Q: The target is the type-4 uracil-DNA glycosylase of a Pelagibacterales bacterium, from a family of enzymes that remove uracil from DNA. The binder is an 85-residue minibinder. How does the starting design sit on the target?
Target sequence: MGRAGKLLDKMLNSIQLDRKQTYITNVVNYRPPSNRKPTEQEIERYLPFLKSHVEIINPKILLLLGSTALNALVGDEEIISKARGKWFQKEIGSSKPWIIASFHPAFLMRQPEQKKLAWIDLKMIREKLRKI
Starting binder sequence: MDEESALELLEEELDMLEAVRDMIALPEFPLNKRKKKAARRMLRQAASLLREIAERNLSEEGKKKFEELFERYEKIYEEIIEIMR

A: Two binder helices do most of the work. Helix 1 runs past the target's loop residues Tyr30 and Pro33, then along Tyr46, Phe49, Leu50 and His53. Helix 2 covers Phe49, Ser52, Glu55 and Ile56. The site is greasy and aromatic in the middle, with charged residues such as Arg36, Glu42, Arg45 and Glu55 around it. Every structure and every outcome discussed here is computed: designs are ranked by predicted interface quality, not by measured affinity, so whether any of them binds is unknown.

Q: Take a design with two edits on helix 2, Arg41 to Gln and Leu49 to Phe. Arg41 hydrogen-bonds to the target's Ser52 and forms a salt bridge with Glu55, while Leu49 only grazes Arg45. How does it compare with the start?

A: It ranks level with the starting design, which stays the baseline. Gln41 loses the salt bridge and keeps only a faint touch on Ser52. Phe49, being larger, now rests against Arg45. A loss at one position and a gain at the other may offset each other, but the pair can't be separated.

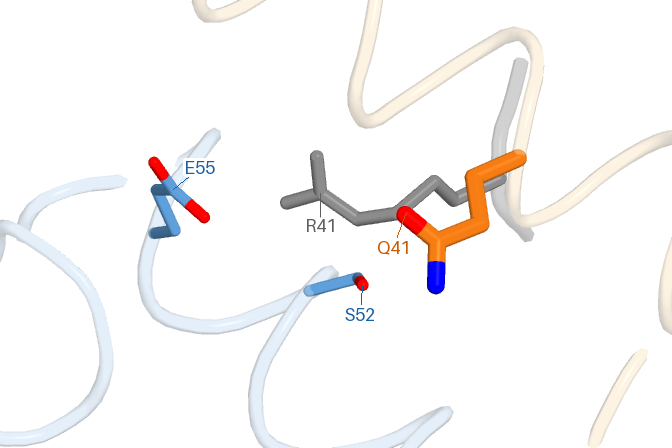
Arg41 to Gln, with the target's Ser52 and Glu55; the old side chain is gray, the new one orange and the target's residues blue. Throughout, dashed lines are the polar contacts of just the one model drawn; some don't hold up in repeat predictions, and the text doesn't count them.

Q: On helix 1, Glu12 lies against the target's Tyr46 and Glu13 against Phe49. What if Glu12 becomes Gln and Glu13 becomes Ala?

A: This design ranks better, and both edits are carried forward into the baseline. The Gln12 side chain hydrogen-bonds to the backbone of the target's Arg31 and leans on Tyr30. Ala13 still touches Phe49. A likely reason is that two negative charges no longer sit against aromatic rings, though the edits came together and neither can claim the gain. Some contacts are lost elsewhere, including Leu17 with Phe49.

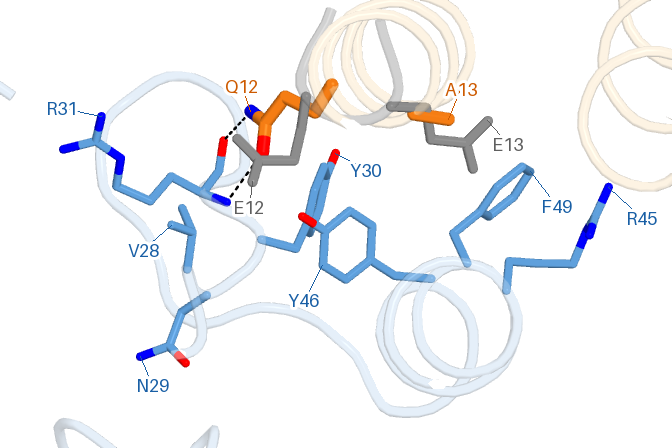
Glu12 to Gln and Glu13 to Ala, beside the target's Tyr30, Arg31, Tyr46 and Phe49.

Q: Met1, in the loop before helix 1, packs on the target's Gln41 and Glu42, and its backbone hydrogen-bonds to Gln41. Ala38, on helix 2, packs on Glu55 and Ile56. What about Met1 to Phe with Ala38 to Asn?

A: Computed binding goes down, so neither edit is kept. Phe1 holds no steady contact with the target. Asn38 does gain a hydrogen bond to Glu55 and stays on Ile56, but Gln12 loses its bond to the backbone of Arg31. The losses at the start of the chain may outweigh the new bond, though the paired edits leave that open.

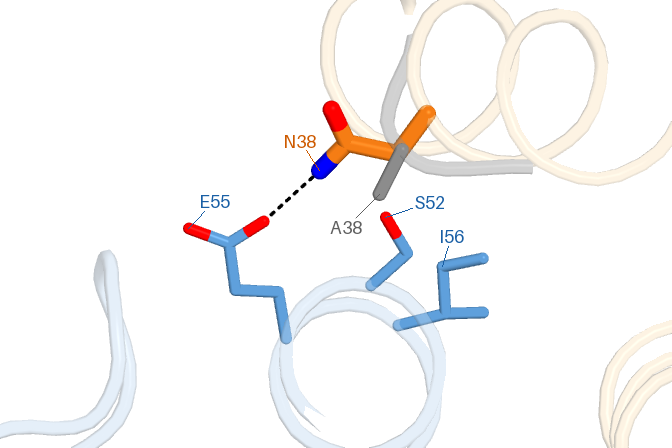
Ala38 to Asn, with the target's Ser52, Glu55 and Ile56.

Q: Val20, on helix 1, packs on the target's His53 and Ile56. What does a single edit, Val20 to Trp, do?

A: The modelled interaction gets much weaker, and the baseline keeps Val20. Trp20 still packs on Ile56 but no longer on His53, and two neighbors lose contacts as well: Phe29 with Ile56 and Ala46 with Phe49. Tryptophan is probably too bulky for this spot.

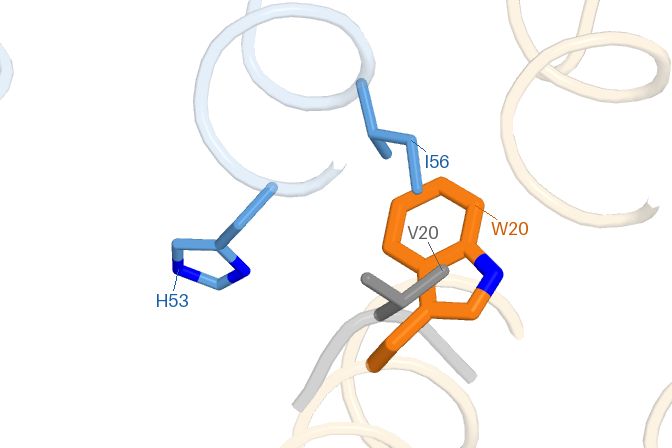
Val20 to Trp, with the target's His53 and Ile56.

Q: Ser5, near the start of helix 1, hydrogen-bonds through its side chain to the target's Arg36 and Glu42, and through its backbone to Tyr30. How does Ser5 to Leu fare?

A: It ranks far worse, and Ser5 stays. Leu5 merely packs on Glu42; all three hydrogen-bonding partners are lost. Leucine's side chain can't form hydrogen bonds, which likely matters beside two charged target residues. Met1 also lets go of Gln41 and Glu42.

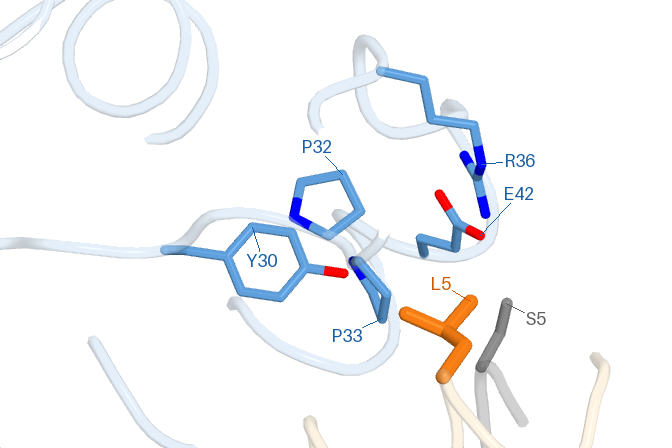
Ser5 to Leu, among the target's Tyr30, Arg36 and Glu42.

Q: Now two histidines on helix 1: Leu9 to His, where leucine packs on the target's Tyr30, Arg45 and Tyr46, and Gln12 to His, where glutamine holds the backbone of Arg31. What is the result?

A: Predicted affinity is far lower, and the baseline is unchanged. His9 keeps Arg45 and Tyr46 but loses Tyr30. His12 packs on both tyrosines, yet the hydrogen bond to Arg31's backbone is gone. Swapping a greasy side chain for a more polar one at position 9 may hurt, as may the lost bond at 12; the design doesn't say which counts more.

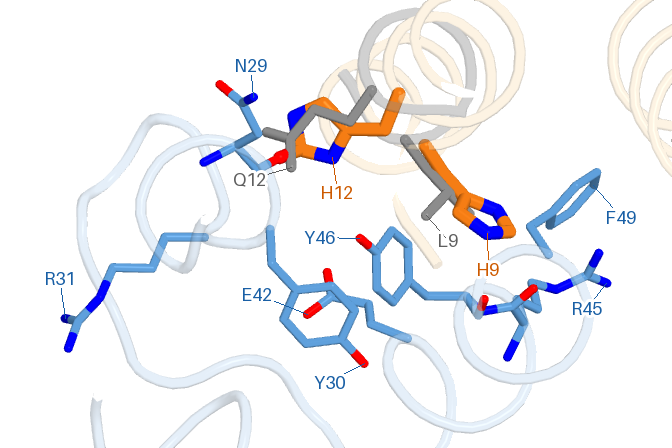
Leu9 to His and Gln12 to His, facing the target's Tyr30, Arg31, Arg45 and Tyr46.

Q: What about two arginines, Met1 to Arg in the first loop and Lys35 to Arg on helix 2, where the lysine packs on the target's Ile56?

A: The design ranks worse and is set aside. Arg35 looks good locally: it stays on Ile56 and its side chain hydrogen-bonds to the backbones of Ile56 and Ile57. Arg1, however, has no steady contact, so Met1's packing and backbone bond disappear, and Ser5 loses Arg36. The loss around the first loop is the likelier cause, but the pair doesn't prove it.

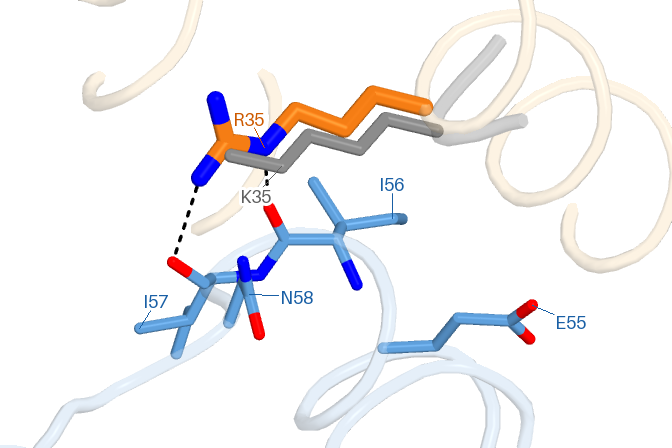
Lys35 to Arg, with the target's Glu55, Ile56 and Ile57.

Q: Glu8, on helix 1, packs on the target's Tyr30 and Pro33. Suppose it becomes Leu while Lys35 becomes Trp.

A: Computed binding goes down, and the baseline stands. Leu8 shifts to Pro32, giving up both Tyr30 and Pro33. Trp35 remains on Ile56, much as lysine did. Gln12 also loses its bond to Arg31's backbone, which may be part of the cost, though neither edit can be blamed alone.

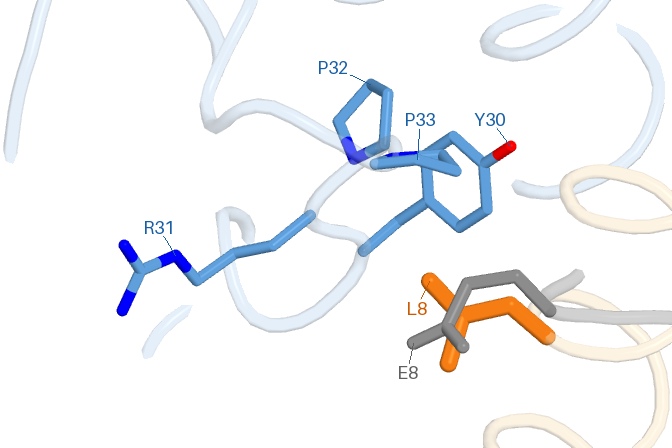
Glu8 to Leu, with the target's Tyr30, Pro32 and Pro33.

Q: And a trimming design, with Glu8 to Ser and Met23 to Ala, both on helix 1? Met23 packs on the target's Ile57.

A: There is no real change in rank, so the baseline stays as it is. Ser8 only skims Tyr30 and Arg31, and Ala23 scarcely reaches Ile57, as expected of shorter side chains. Lys35 gains a hydrogen bond to the backbone of Ile56, which might compensate, but the contacts don't settle why the design holds level.

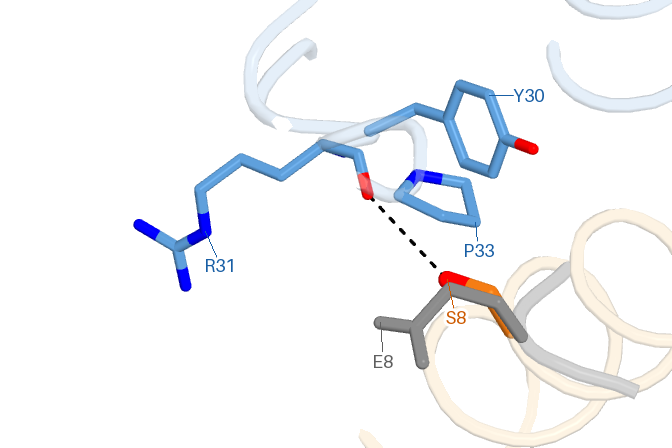
Glu8 to Ser, with the target's Tyr30, Arg31 and Pro33.

Q: Met16 sits mid-helix 1 against the target's Tyr46, Phe49, Leu50 and His53. What does Met16 to Leu do by itself?

A: The modelled interaction gets stronger, and Leu16 joins the baseline. It touches the same four target residues as methionine, so its own contacts don't explain the gain. Around it, Gln12 adds a backbone hydrogen bond to Tyr46, Leu9 reaches Glu42 and Met23 reaches Gln21. Leucine's stiffer side chain may simply suit this greasy patch.

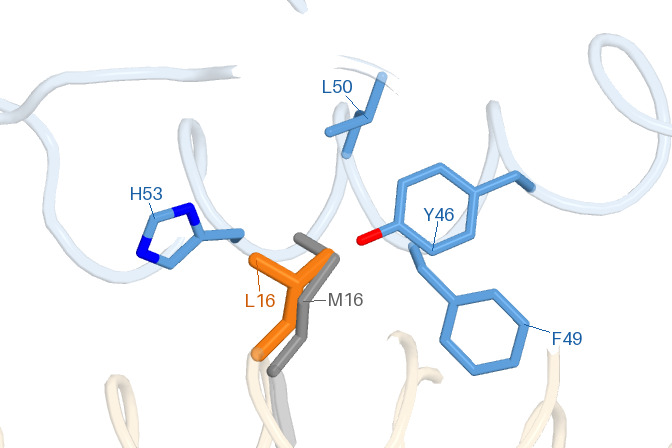
Met16 to Leu, packed among the target's Tyr46, Phe49, Leu50 and His53.

Q: Gln12 now packs on the target's Tyr30 and Tyr46, with its side chain bonded to the backbone of Arg31 and its own backbone bonded to Tyr46. What if Gln12 alone becomes Leu?

A: It ranks worse, so Gln12 stays. Leu12 packs on both tyrosines and adds Asn29, but both hydrogen bonds vanish. Since this is a single edit, it suggests that greasy contact here doesn't make up for the lost polar bonding.

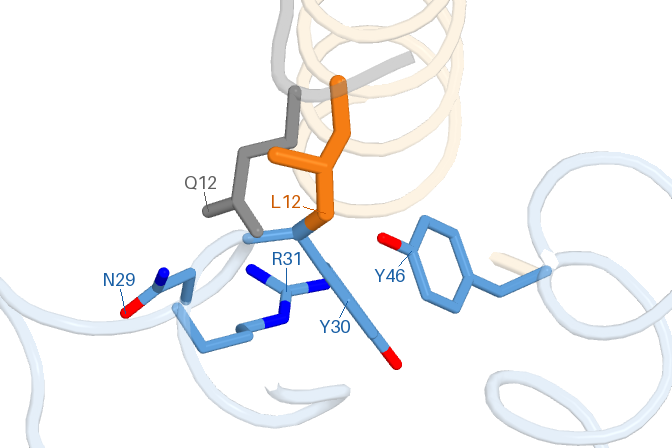
Gln12 to Leu, with the target's Asn29, Tyr30, Arg31 and Tyr46.

Q: Next to it on helix 1, how about Glu8 to Asp with Ala13 to Leu?

A: Predicted affinity is far lower, and neither edit is adopted. The shorter Asp8 keeps Pro33 but loses Tyr30. Leu13 gains Tyr46 and stays on Phe49, yet backbone hydrogen bonds from Ser5 to Tyr30 and from Gln12 to Tyr46 are lost. The bulkier Leu13 may disturb how the helix rests, although the drop could owe something to either edit.

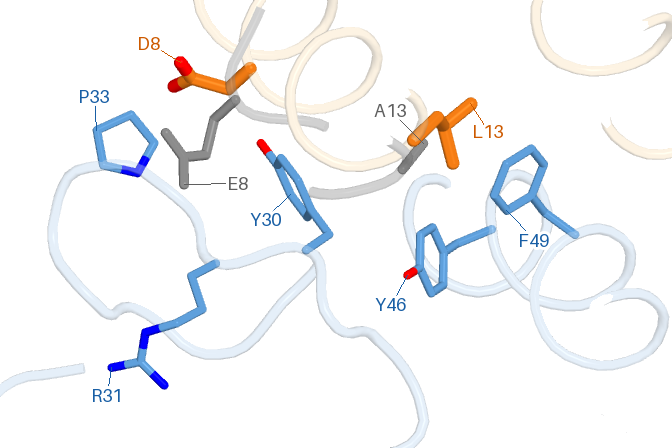
Glu8 to Asp and Ala13 to Leu, near the target's Tyr30, Pro33, Tyr46 and Phe49.

Q: On helix 2, Met42 packs on the target's Phe49, Ser52 and His53, and Leu49 on Arg45 and Phe49. What happens when both become Glu?

A: The design ranks better, and both glutamates enter the baseline. Glu49 forms a salt bridge with Arg45 while still packing on Phe49 and now Pro48. Glu42 hydrogen-bonds to Ser52, though it also sits near the like-charged Glu55. The opposite charges at Glu49 and Arg45 offer the plainest explanation, but the two edits aren't tested apart.

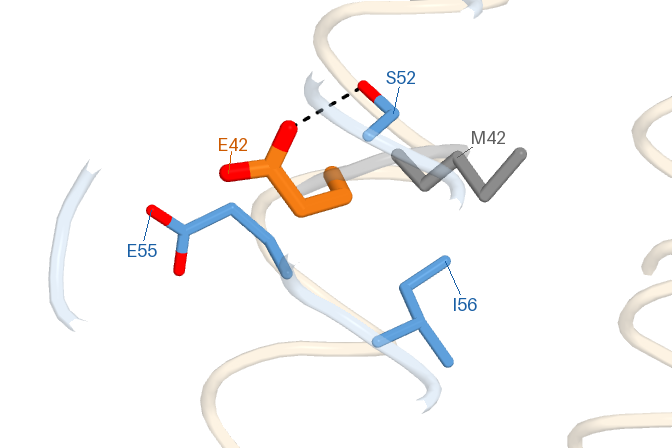
Met42 to Glu, with the target's Ser52, Glu55 and Ile56; the old binder is laid onto the new pose.

Q: Leu26 lies in the loop between the helices and packs on the target's Thr22. What does Leu26 to Thr do?

A: Computed binding goes down sharply, and Leu26 remains. Thr26 has no steady contact with the target, and Met1 and Ser5 each lose a hydrogen bond at the far end of helix 1. Threonine is smaller and more polar, so it probably can't fill leucine's place.

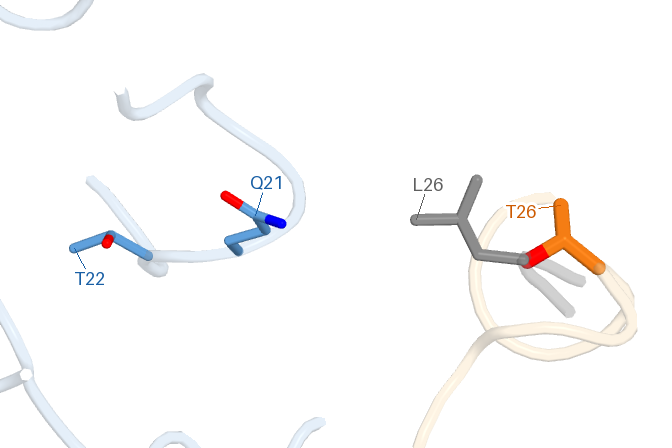
Leu26 to Thr, with the target's Gln21 and Thr22.

Q: What about Gln12 to Ile, paired with Glu49 to Tyr on helix 2?

A: This one ranks far worse, leaving the baseline as it was. Ile12 packs on Asn29, Tyr30 and Tyr46 but makes neither of glutamine's hydrogen bonds. Tyr49 still packs on Arg45 and Phe49, without the salt bridge. Both edits trade polar or charged bonding for packing, which plausibly explains the drop, in unknown shares.

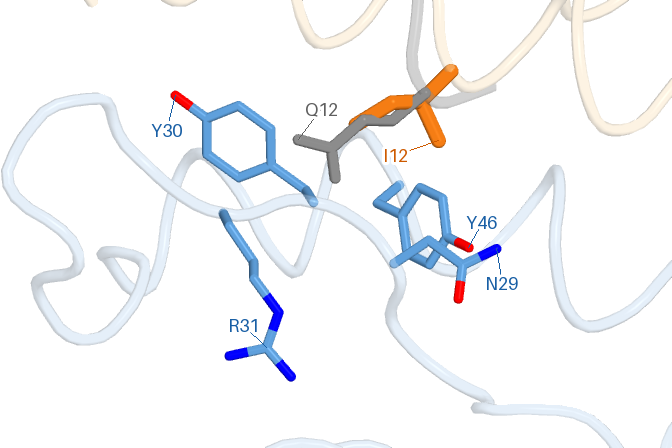
Gln12 to Ile, with the target's Asn29, Tyr30, Arg31 and Tyr46.

Q: Leu9 packs on the target's Tyr30, Glu42 and Tyr46. Glu28, in the loop between the helices, hydrogen-bonds to Gln21 and packs on Thr22. How does Leu9 to Lys with Glu28 to Leu do?

A: The modelled interaction gets far weaker, and both original residues stay. The prediction no longer places the binder reliably, so the new side chains have no contacts worth reading. Putting a charged lysine where leucine packed on two tyrosines is a plausible cause, but Leu28 also gives up a hydrogen-bonding side chain.

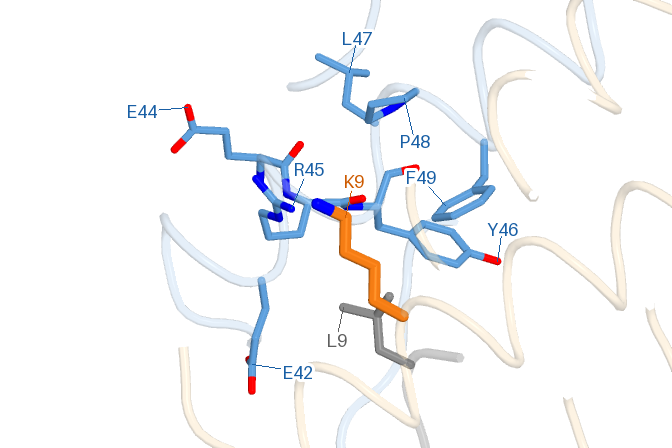
Leu9 to Lys, near the target's Glu42, Arg45 and Tyr46; the variant is laid onto the earlier design's pose.

Q: And Met1 to Pro with Arg34 to His? Met1 packs on the target's Gln41, Glu42 and Arg45 and has its backbone bond to Gln41; Arg34, on helix 2, has no steady contact.

A: It ranks far worse, and the baseline is unchanged. Again the binding pose can't be trusted, so there are no new contacts to compare. Losing Met1's anchoring may contribute, but the old contacts don't explain so large a fall.

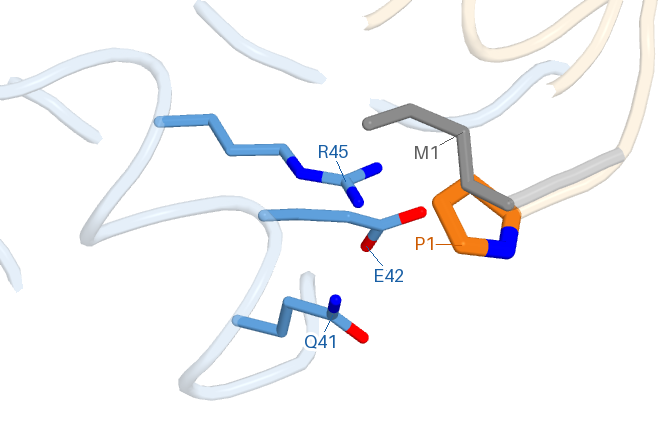
Met1 to Pro, with the target's Gln41, Glu42 and Arg45.

Q: Which design is best overall, then?

A: The baseline that came out of the paired glutamate edits on helix 2. It differs from the start by Glu12 to Gln, Glu13 to Ala, Met16 to Leu, Met42 to Glu and Leu49 to Glu. It ranks far better than the starting design, and its interface is predicted with confidence.
Final binder sequence: MDEESALELLEQALDLLEAVRDMIALPEFPLNKRKKKAARRELRQAASELREIAERNLSEEGKKKFEELFERYEKIYEEIIEIMR

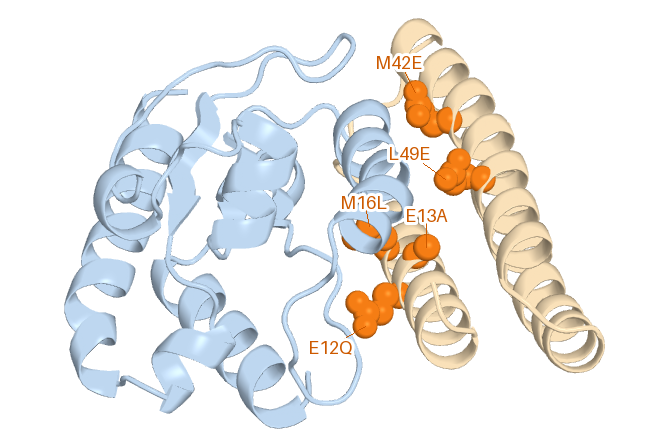
The whole final complex, with the target pale blue, the binder pale orange and the side chains that differ from the start shown as orange spheres.

Q: What does this target want from a binder?

A: The predictions favor a helix 1 that is greasy where it meets the target's aromatic patch and polar at a few exact points. Leu16 suits Tyr46, Phe49, Leu50 and His53. Val20 should stay modest in size, since Trp alone is costly. Leu9 looks best left greasy; His and Lys both came in designs that fell far, each with a second edit. Ala13 seems to want to stay small, though Leu was tried only alongside another change.

Two positions call for hydrogen bonding. Ser5 serves Arg36 and Glu42, and Leu fails there by itself. Gln12 reaches Arg31's backbone: Leu alone is worse, and His and Ile appear in poorer pairs.

In the loops, Leu26 should remain greasy against Thr22. Met1 is best kept, as Phe, Arg and Pro all sit in weaker designs, always with a partner edit. On helix 2, a glutamate at 49 matches Arg45, and one at 42 can bond to Ser52; they are favored as a pair. Position 8 is less clear: Ser held level in one pair, while Leu and Asp were in losing ones.

What to avoid is bulk at Val20, greasy replacements for Ser5 or Gln12, and a small polar residue at Leu26. A new contact is no guarantee either: several designs gained one and still ranked worse.